# Editing a minibinder against a DUF3343 domain-containing protein

The target is a DUF3343 domain-containing protein from a Spirochaetota bacterium, possibly a single domain of it.

Target sequence: MNYYLLLLPSVHDVMKAEKILLNAGVNLNVIATPREISHNCGVVIRFESSNLHKLLALLEELPVEKKVFKKVDDNVYVEVIQE

Starting binder: PFERFLERFAGLSDEEIFHEVLNFLSFAALRFMRVVDENKDRLSPETLERLREARERYLYYYLEEVAGYLSEEDVRRLDEQIERFEEEYAEIVQ

A model of the two together, with the target as the first chain:
Amino acid sequence: MNYYLLLLPSVHDVMKAEKILLNAGVNLNVIATPREISHNCGVVIRFESSNLHKLLALLEELPVEKKVFKKVDDNVYVEVIQE
Amino acid sequence: PFERFLERFAGLSDEEIFHEVLNFLSFAALRFMRVVDENKDRLSPETLERLREARERYLYYYLEEVAGYLSEEDVRRLDEQIERFEEEYAEIVQ
Repeated sequence: MNYYLLLLPSVHDVMKAEKILLNAGVNLNVIATPREISHNCGVVIRFESSNLHKLLALLEELPVEKKVFKKVDDNVYVEVIQE
Repeated sequence: PFERFLERFAGLSDEEIFHEVLNFLSFAALRFMRVVDENKDRLSPETLERLREARERYLYYYLEEVAGYLSEEDVRRLDEQIERFEEEYAEIVQ
């Protein structure tokens, strides 16, 4: 089971995304942003990697910058490039 | 209690402490925003203002309690973040 982290610009954006995703049945957890990801928002959405395309489609109605990360080792995260 | 939370700062760098505080404030802000968003249509303007005031007091109280572990610059950065949370809260209740 592989998980990705969705990073959003603000806590309000996390709440809006959470609401959209939960209403659509996407399983998620809100967790502390790992220190290794430089950011001013202290919470991120953790979700199953298999839901990446569904999540991005659902969140088109939330027009904010979105970054997706995966854990590749203890304390090492890399951005997942979607294009 | 609060003393137990502060024990987590032992052995942490200044940057690590800042991140722990930012995470705590962010979770607290999210919890307040959820409550308001779920209930705003059922709550009076007076109750919404009481919730805003309670949130503000809680976030600033926490920052004041941990300020001794942070640089003046980091305290100012976190204060600015709390002000942004206030703006986000206002967007929810409007």

Every structure and outcome here is a computed prediction, and nothing has been measured.

## S26D + I92L

What happens with aspartate in the binder's second helix and leucine in its fourth?

Prediction: The variant ranks far worse than the start. Asp26 keeps Ser26's hydrogen bond to the target's Gly42 backbone, but brings a charge near the target's nonpolar Val11 and Val43. Leu92 only grazes the target's His12 and Met15, which Ile92 rested against. The binder's Glu88 gains a hydrogen bond, while its Phe85 and Glu91 lose interactions. Either edit could be responsible.

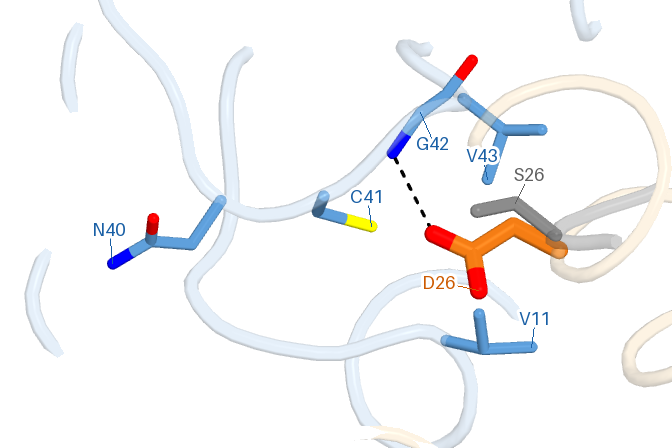
S26D near the target's Val11, Gly42 and Val43, with the old side chain gray, the new one orange and target residues blue. Each close-up shows one of several predicted models, with close polar atoms joined by dashes; the text goes by what most predictions agree on, which may be fewer bonds.

## D37Q

How does a neutral amide compare with an acid in helix 2?

Prediction: The edit is expected to reduce affinity. Gln37 touches the target's Met15, as Asp37 did, but cannot form the salt bridge to the target's Lys19. That lost charge pair is the likely cost.

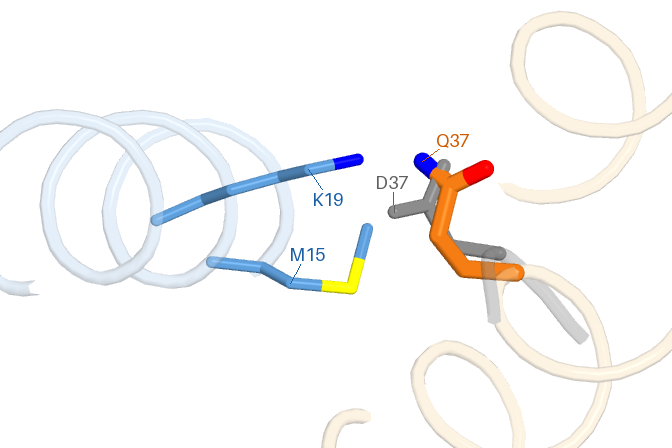
D37Q beside the target's Met15 and Lys19.

## L30D + F85W

What comes of exchanging leucine for aspartate and phenylalanine for tryptophan?

Prediction: The pair ranks far worse, and the binder can no longer be placed reliably. Leu30 lay against the target's Val11, Met15 and Val30, and Phe85 against Val11. Burying a charge on this greasy patch is probably costly, though the bulkier Trp85 may contribute.

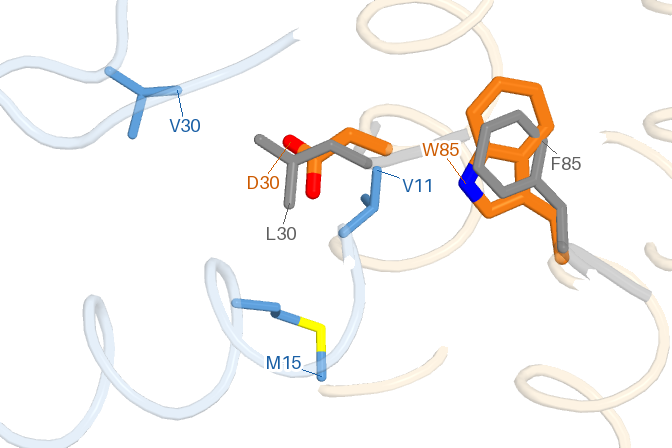
L30D + F85W, overlaid on the earlier pose, with the target's Val11, Met15 and Val30.

## E91Y

How does tyrosine fare near the end of helix 4?

Prediction: It ranks worse. The binder's Glu91 made a hydrogen bond to the target's His12, whereas Tyr91 merely leans on it. The ring contact apparently does not repay the lost bond.

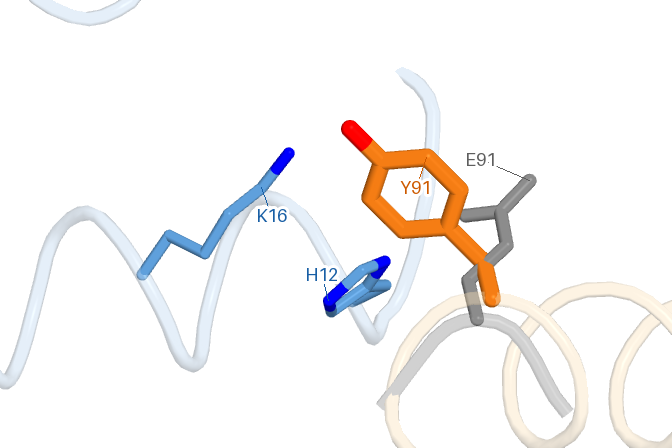
E91Y near the target's His12 and Lys16.

## V35E + E88Q

What if helix 2 gains an acid while helix 4 loses one?

Prediction: Together the edits are expected to enhance affinity, and this variant becomes the current lead. Gln88, like Glu88, sits against the target's His12 and hydrogen-bonds to its backbone. Binder position 35 has no lasting target contact as either residue. These contacts explain no gain, and neither edit can be credited alone.

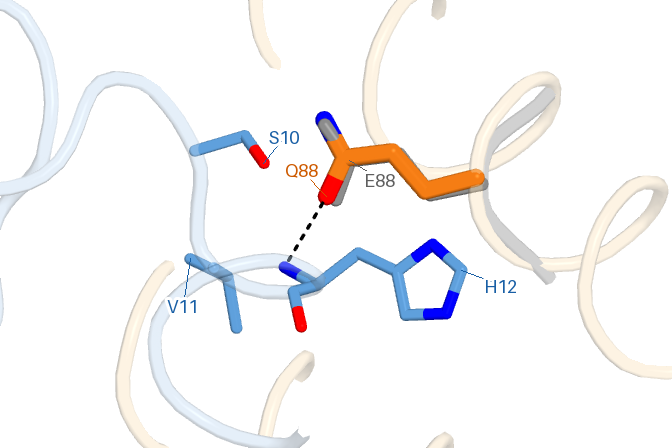
E88Q beside the target's Ser10, Val11 and His12.

## F27Y + Q81F

What follows from tyrosine in helix 2 and phenylalanine in helix 4?

Prediction: This ranks far worse than the current lead. Phe27 covered the target's strand residues Val30, Ile31, Ala32 and Val43; Tyr27 reaches only Val43, perhaps because its hydroxyl fits that nonpolar surface poorly. Phe81 gives up Gln81's hydrogen bond to the target's Asn40 backbone and meets Val11, which the binder's Phe85 no longer touches. Both edits are suspects.

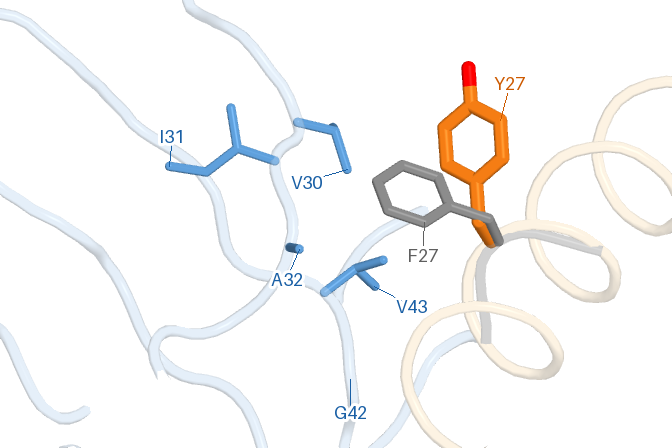
F27Y with the target's Val30, Ile31, Ala32, Gly42 and Val43.

## H19Q + E91T

Where do glutamine and threonine at these two polar positions leave the binder?

Prediction: Affinity is expected to fall. Gln19 preserves His19's contact with the target's Arg35. Thr91 touches the target's His12 without Glu91's hydrogen bond. Tyrosine lost the same bond, which points to position 91, although H19Q may share the blame.

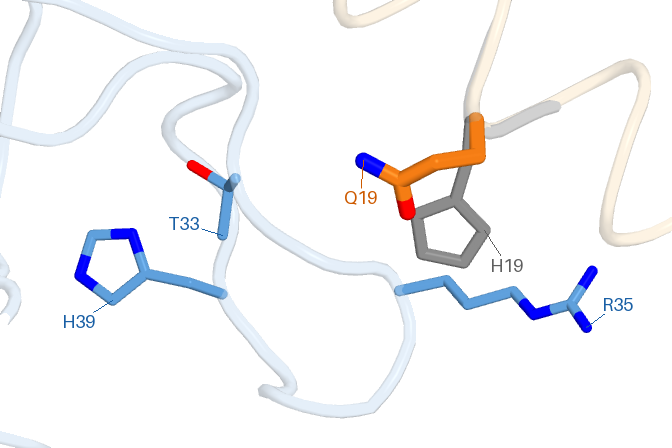
H19Q near the target's Thr33, Arg35 and His39.

## N23D

What does turning an amide into an acid do in mid-helix 2?

Prediction: The variant ranks far worse, with no dependable binding arrangement. The binder's Asn23 rested against the target's Ala32. Aspartate is nearly the same size, so the likely problem is a charge shielded from water with no partner.

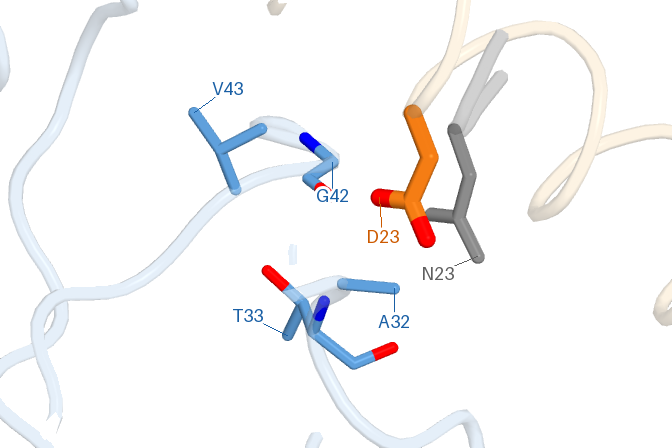
N23D, overlaid on the earlier pose, with the target's Ala32, Thr33, Gly42 and Val43.

## V36L

What is the effect of a slightly larger nonpolar residue in helix 2?

Prediction: It ranks better, so V36L joins V35E + E88Q in the current lead. Neither Val36 nor Leu36 holds a contact with the target. Leucine favors helices more than valine does and may steady the binder, but that is an inference.

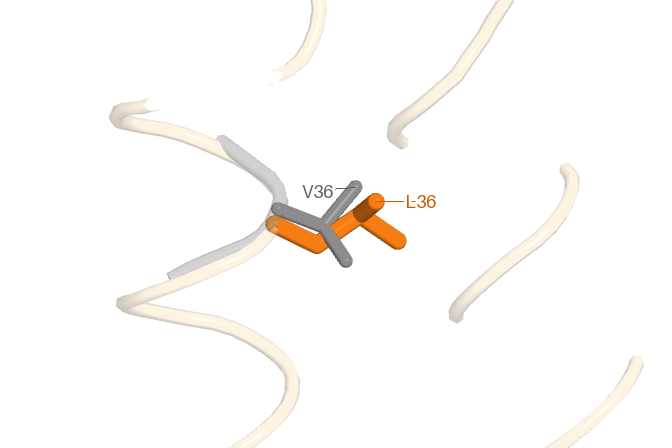
V36L, with no target residue close enough to draw.

## E15D + E56R

How does the binder respond to a shorter acid in helix 2 and a charge reversal in helix 3?

Prediction: Expected affinity is about unchanged, and the current lead stays. Neither position consistently engages the target, before or after, which may explain the tolerance.

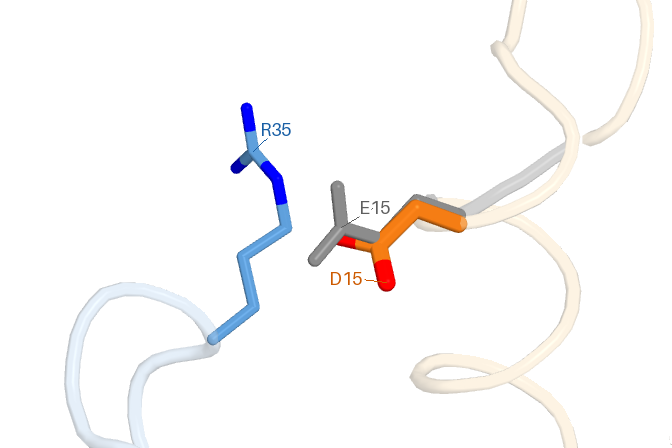
E15D near the target's Arg35.

## N23Q + E86V

What about a longer amide in helix 2 with valine in helix 4?

Prediction: The combination ranks worse. Gln23 keeps Asn23's contact with the target's Ala32, though the binder's Leu22 loses touch with the target's Asn40. Position 86 stays off the interface. This variant alone cannot separate the two edits.

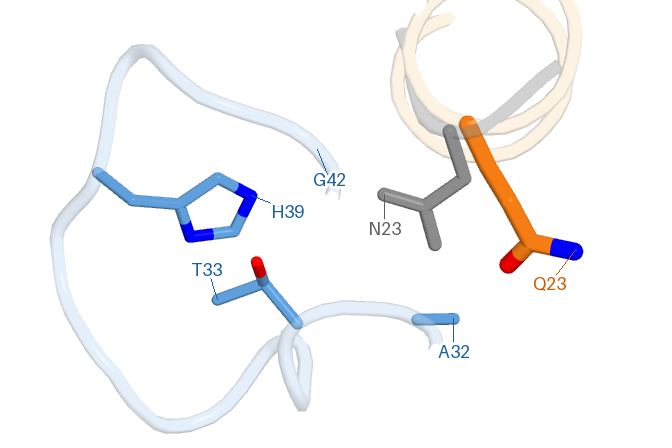
N23Q with the target's Ala32, Thr33, His39 and Gly42.

## N23Q

What does the longer amide do by itself?

Prediction: It ranks about level with the current lead and is not kept. Gln23 still meets the target's Ala32, and Leu22 again parts from the target's Asn40, apparently at little cost. This implicates E86V in the previous decline, perhaps through valine's poor fit in helices.

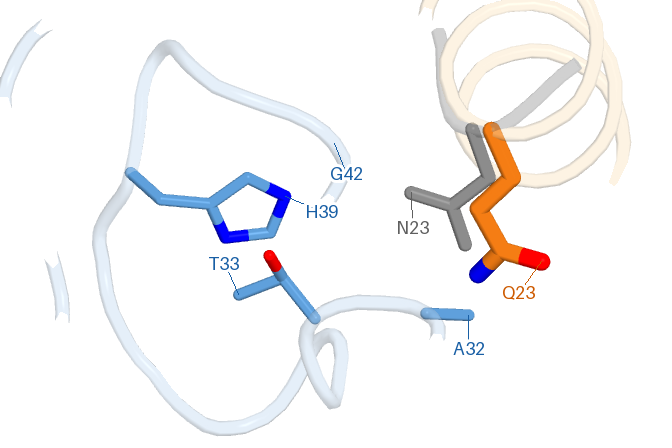
N23Q alone, near the target's Ala32, Thr33, His39 and Gly42.

## Q88R

How does arginine compare with glutamine in helix 4?

Prediction: The edit is expected to reduce affinity sharply. Arg88 still lies against the target's His12 but lacks Gln88's hydrogen bond to its backbone. Glutamate and glutamine both offer a side-chain oxygen to accept such a bond; arginine does not, which may be the reason.

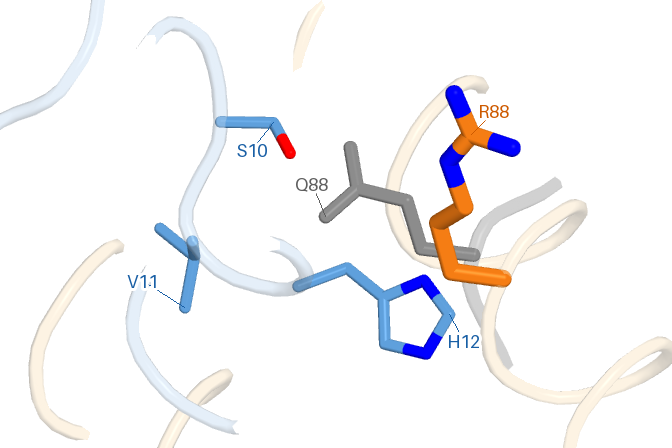
Q88R beside the target's Ser10, Val11 and His12.

## H19D + F27A

What results when two rings in helix 2 become aspartate and alanine?

Prediction: The variant ranks far worse, and its position on the target becomes uncertain. Alanine is too small to cover the strand surface as Phe27 did, a plausible cause. However, His19, which touched the target's Arg35, changes too, so the effects are entangled.

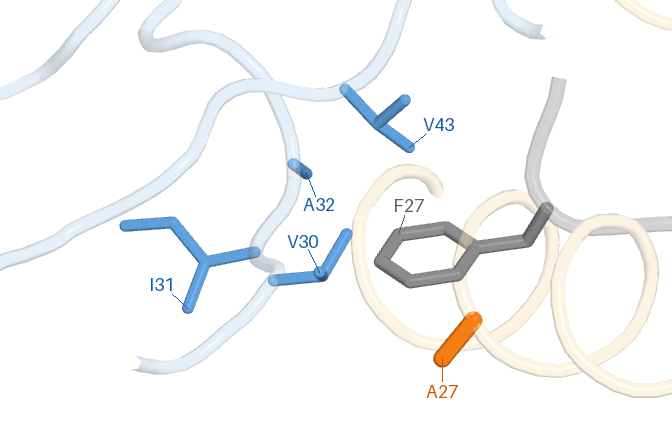
F27A with the target's Val30, Ile31, Ala32 and Val43.

## E15D + E38R

What happens when the shorter acid is paired with a charge reversal in helix 2?

Prediction: The ranking hardly moves, and the current lead stands. Asp15 just brushes the target's Arg35, while Arg38, like Glu38, forms no persistent contact. The binder's Leu22 leaves the target's Asn40, again without evident penalty.

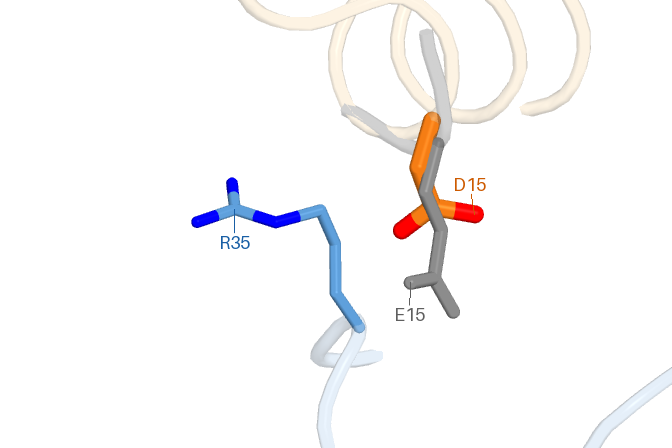
E15D and the target's Arg35.

## N23Q + I92V

How does the longer amide combine with a smaller branched residue in helix 4?

Prediction: Expected affinity stays about the same, and neither edit is kept. Gln23 touches the target's Ala32, and Leu22 loses Asn40 as before. Val92 retains Ile92's contacts with the target's His12 and Met15, perhaps because both side chains branch close to the backbone.

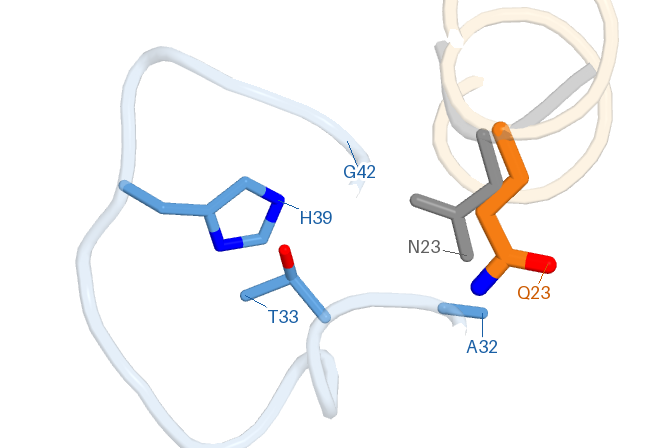
N23Q among the target's Ala32, Thr33, His39 and Gly42.

## N23Q + L48F

And the longer amide with phenylalanine in helix 3?

Prediction: This ranks worse. The contact changes match those of N23Q alone, which was neutral, so L48F is the likelier cause. Position 48 does not engage the target, and the ring may instead disturb the binder's own fold.

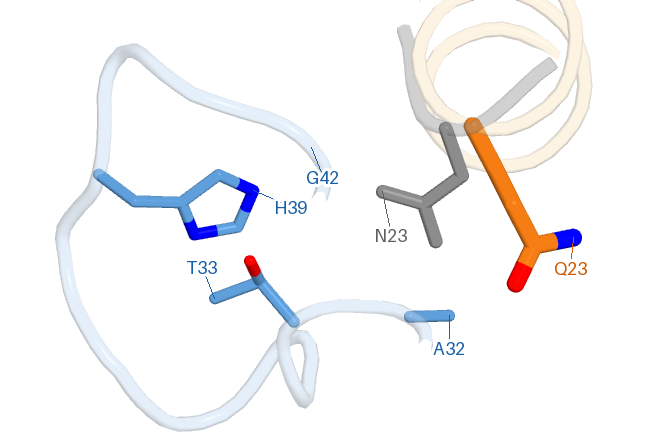
N23Q beside the target's Ala32, Thr33, His39 and Gly42.

## E86V + I92V

What do two valines in helix 4 bring?

Prediction: They are expected to reduce affinity. Val92 still meets the target's His12 and Met15, Val86 stays clear of the target, and the Leu22 contact with Asn40 lapses. Since I92V was tolerated alongside N23Q, suspicion returns to E86V, though the contacts offer no explanation.

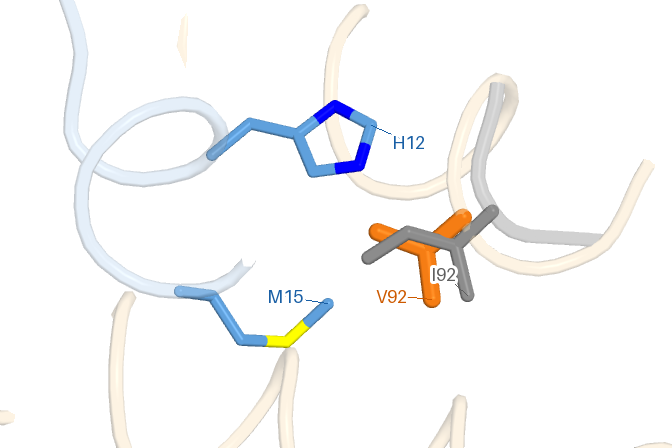
I92V with the target's His12 and Met15.

## The resulting design

The best design overall carries V35E + V36L + E88Q. It ranks better than the start, and its interface is predicted with confidence.

Final sequence: PFERFLERFAGLSDEEIFHEVLNFLSFAALRFMRELDENKDRLSPETLERLREARERYLYYYLEEVAGYLSEEDVRRLDEQIERFEEQYAEIVQ

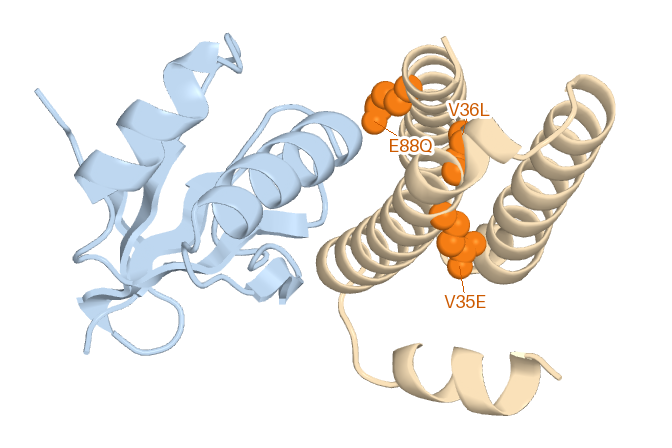
The final complex, with the target pale blue, the binder pale orange and side chains that differ from the start as orange spheres.

## What this target wants from a binder

The predictions favor a nonpolar center built from binder helices 2 and 4. Phe27 covers the target's strands, while Leu30, Met33, Phe85 and Ile92 gather around the target's Val11, His12 and Met15. Valine also seems acceptable at 92. Variants that changed Phe27, Leu30 or Phe85 all ranked far worse, though each carried a second edit.

Next to this center, the predictions favor neutral polar residues: asparagine or glutamine at binder position 23, and serine at 26, bonding to the target's Gly42 backbone.

At the rim, they favor matched partners. The binder's Asp37 pairs with the target's Lys19; its Glu16 and Arg34 pair with the target's Arg35 and Glu18, though those two were never edited. Binder positions 88 and 91 suit side chains that hydrogen-bond to the target's His12, such as Gln88 and Glu91, and Gln81 bonds to the target's Asn40 backbone.

The predictions argue against aspartate at binder position 23, and probably at 26 and 30, as well as arginine at 88 and tyrosine at 91. Away from the interface, they favor Leu36 and appear to disfavor Val86 and Phe48, suggesting that the binder's own fold matters too.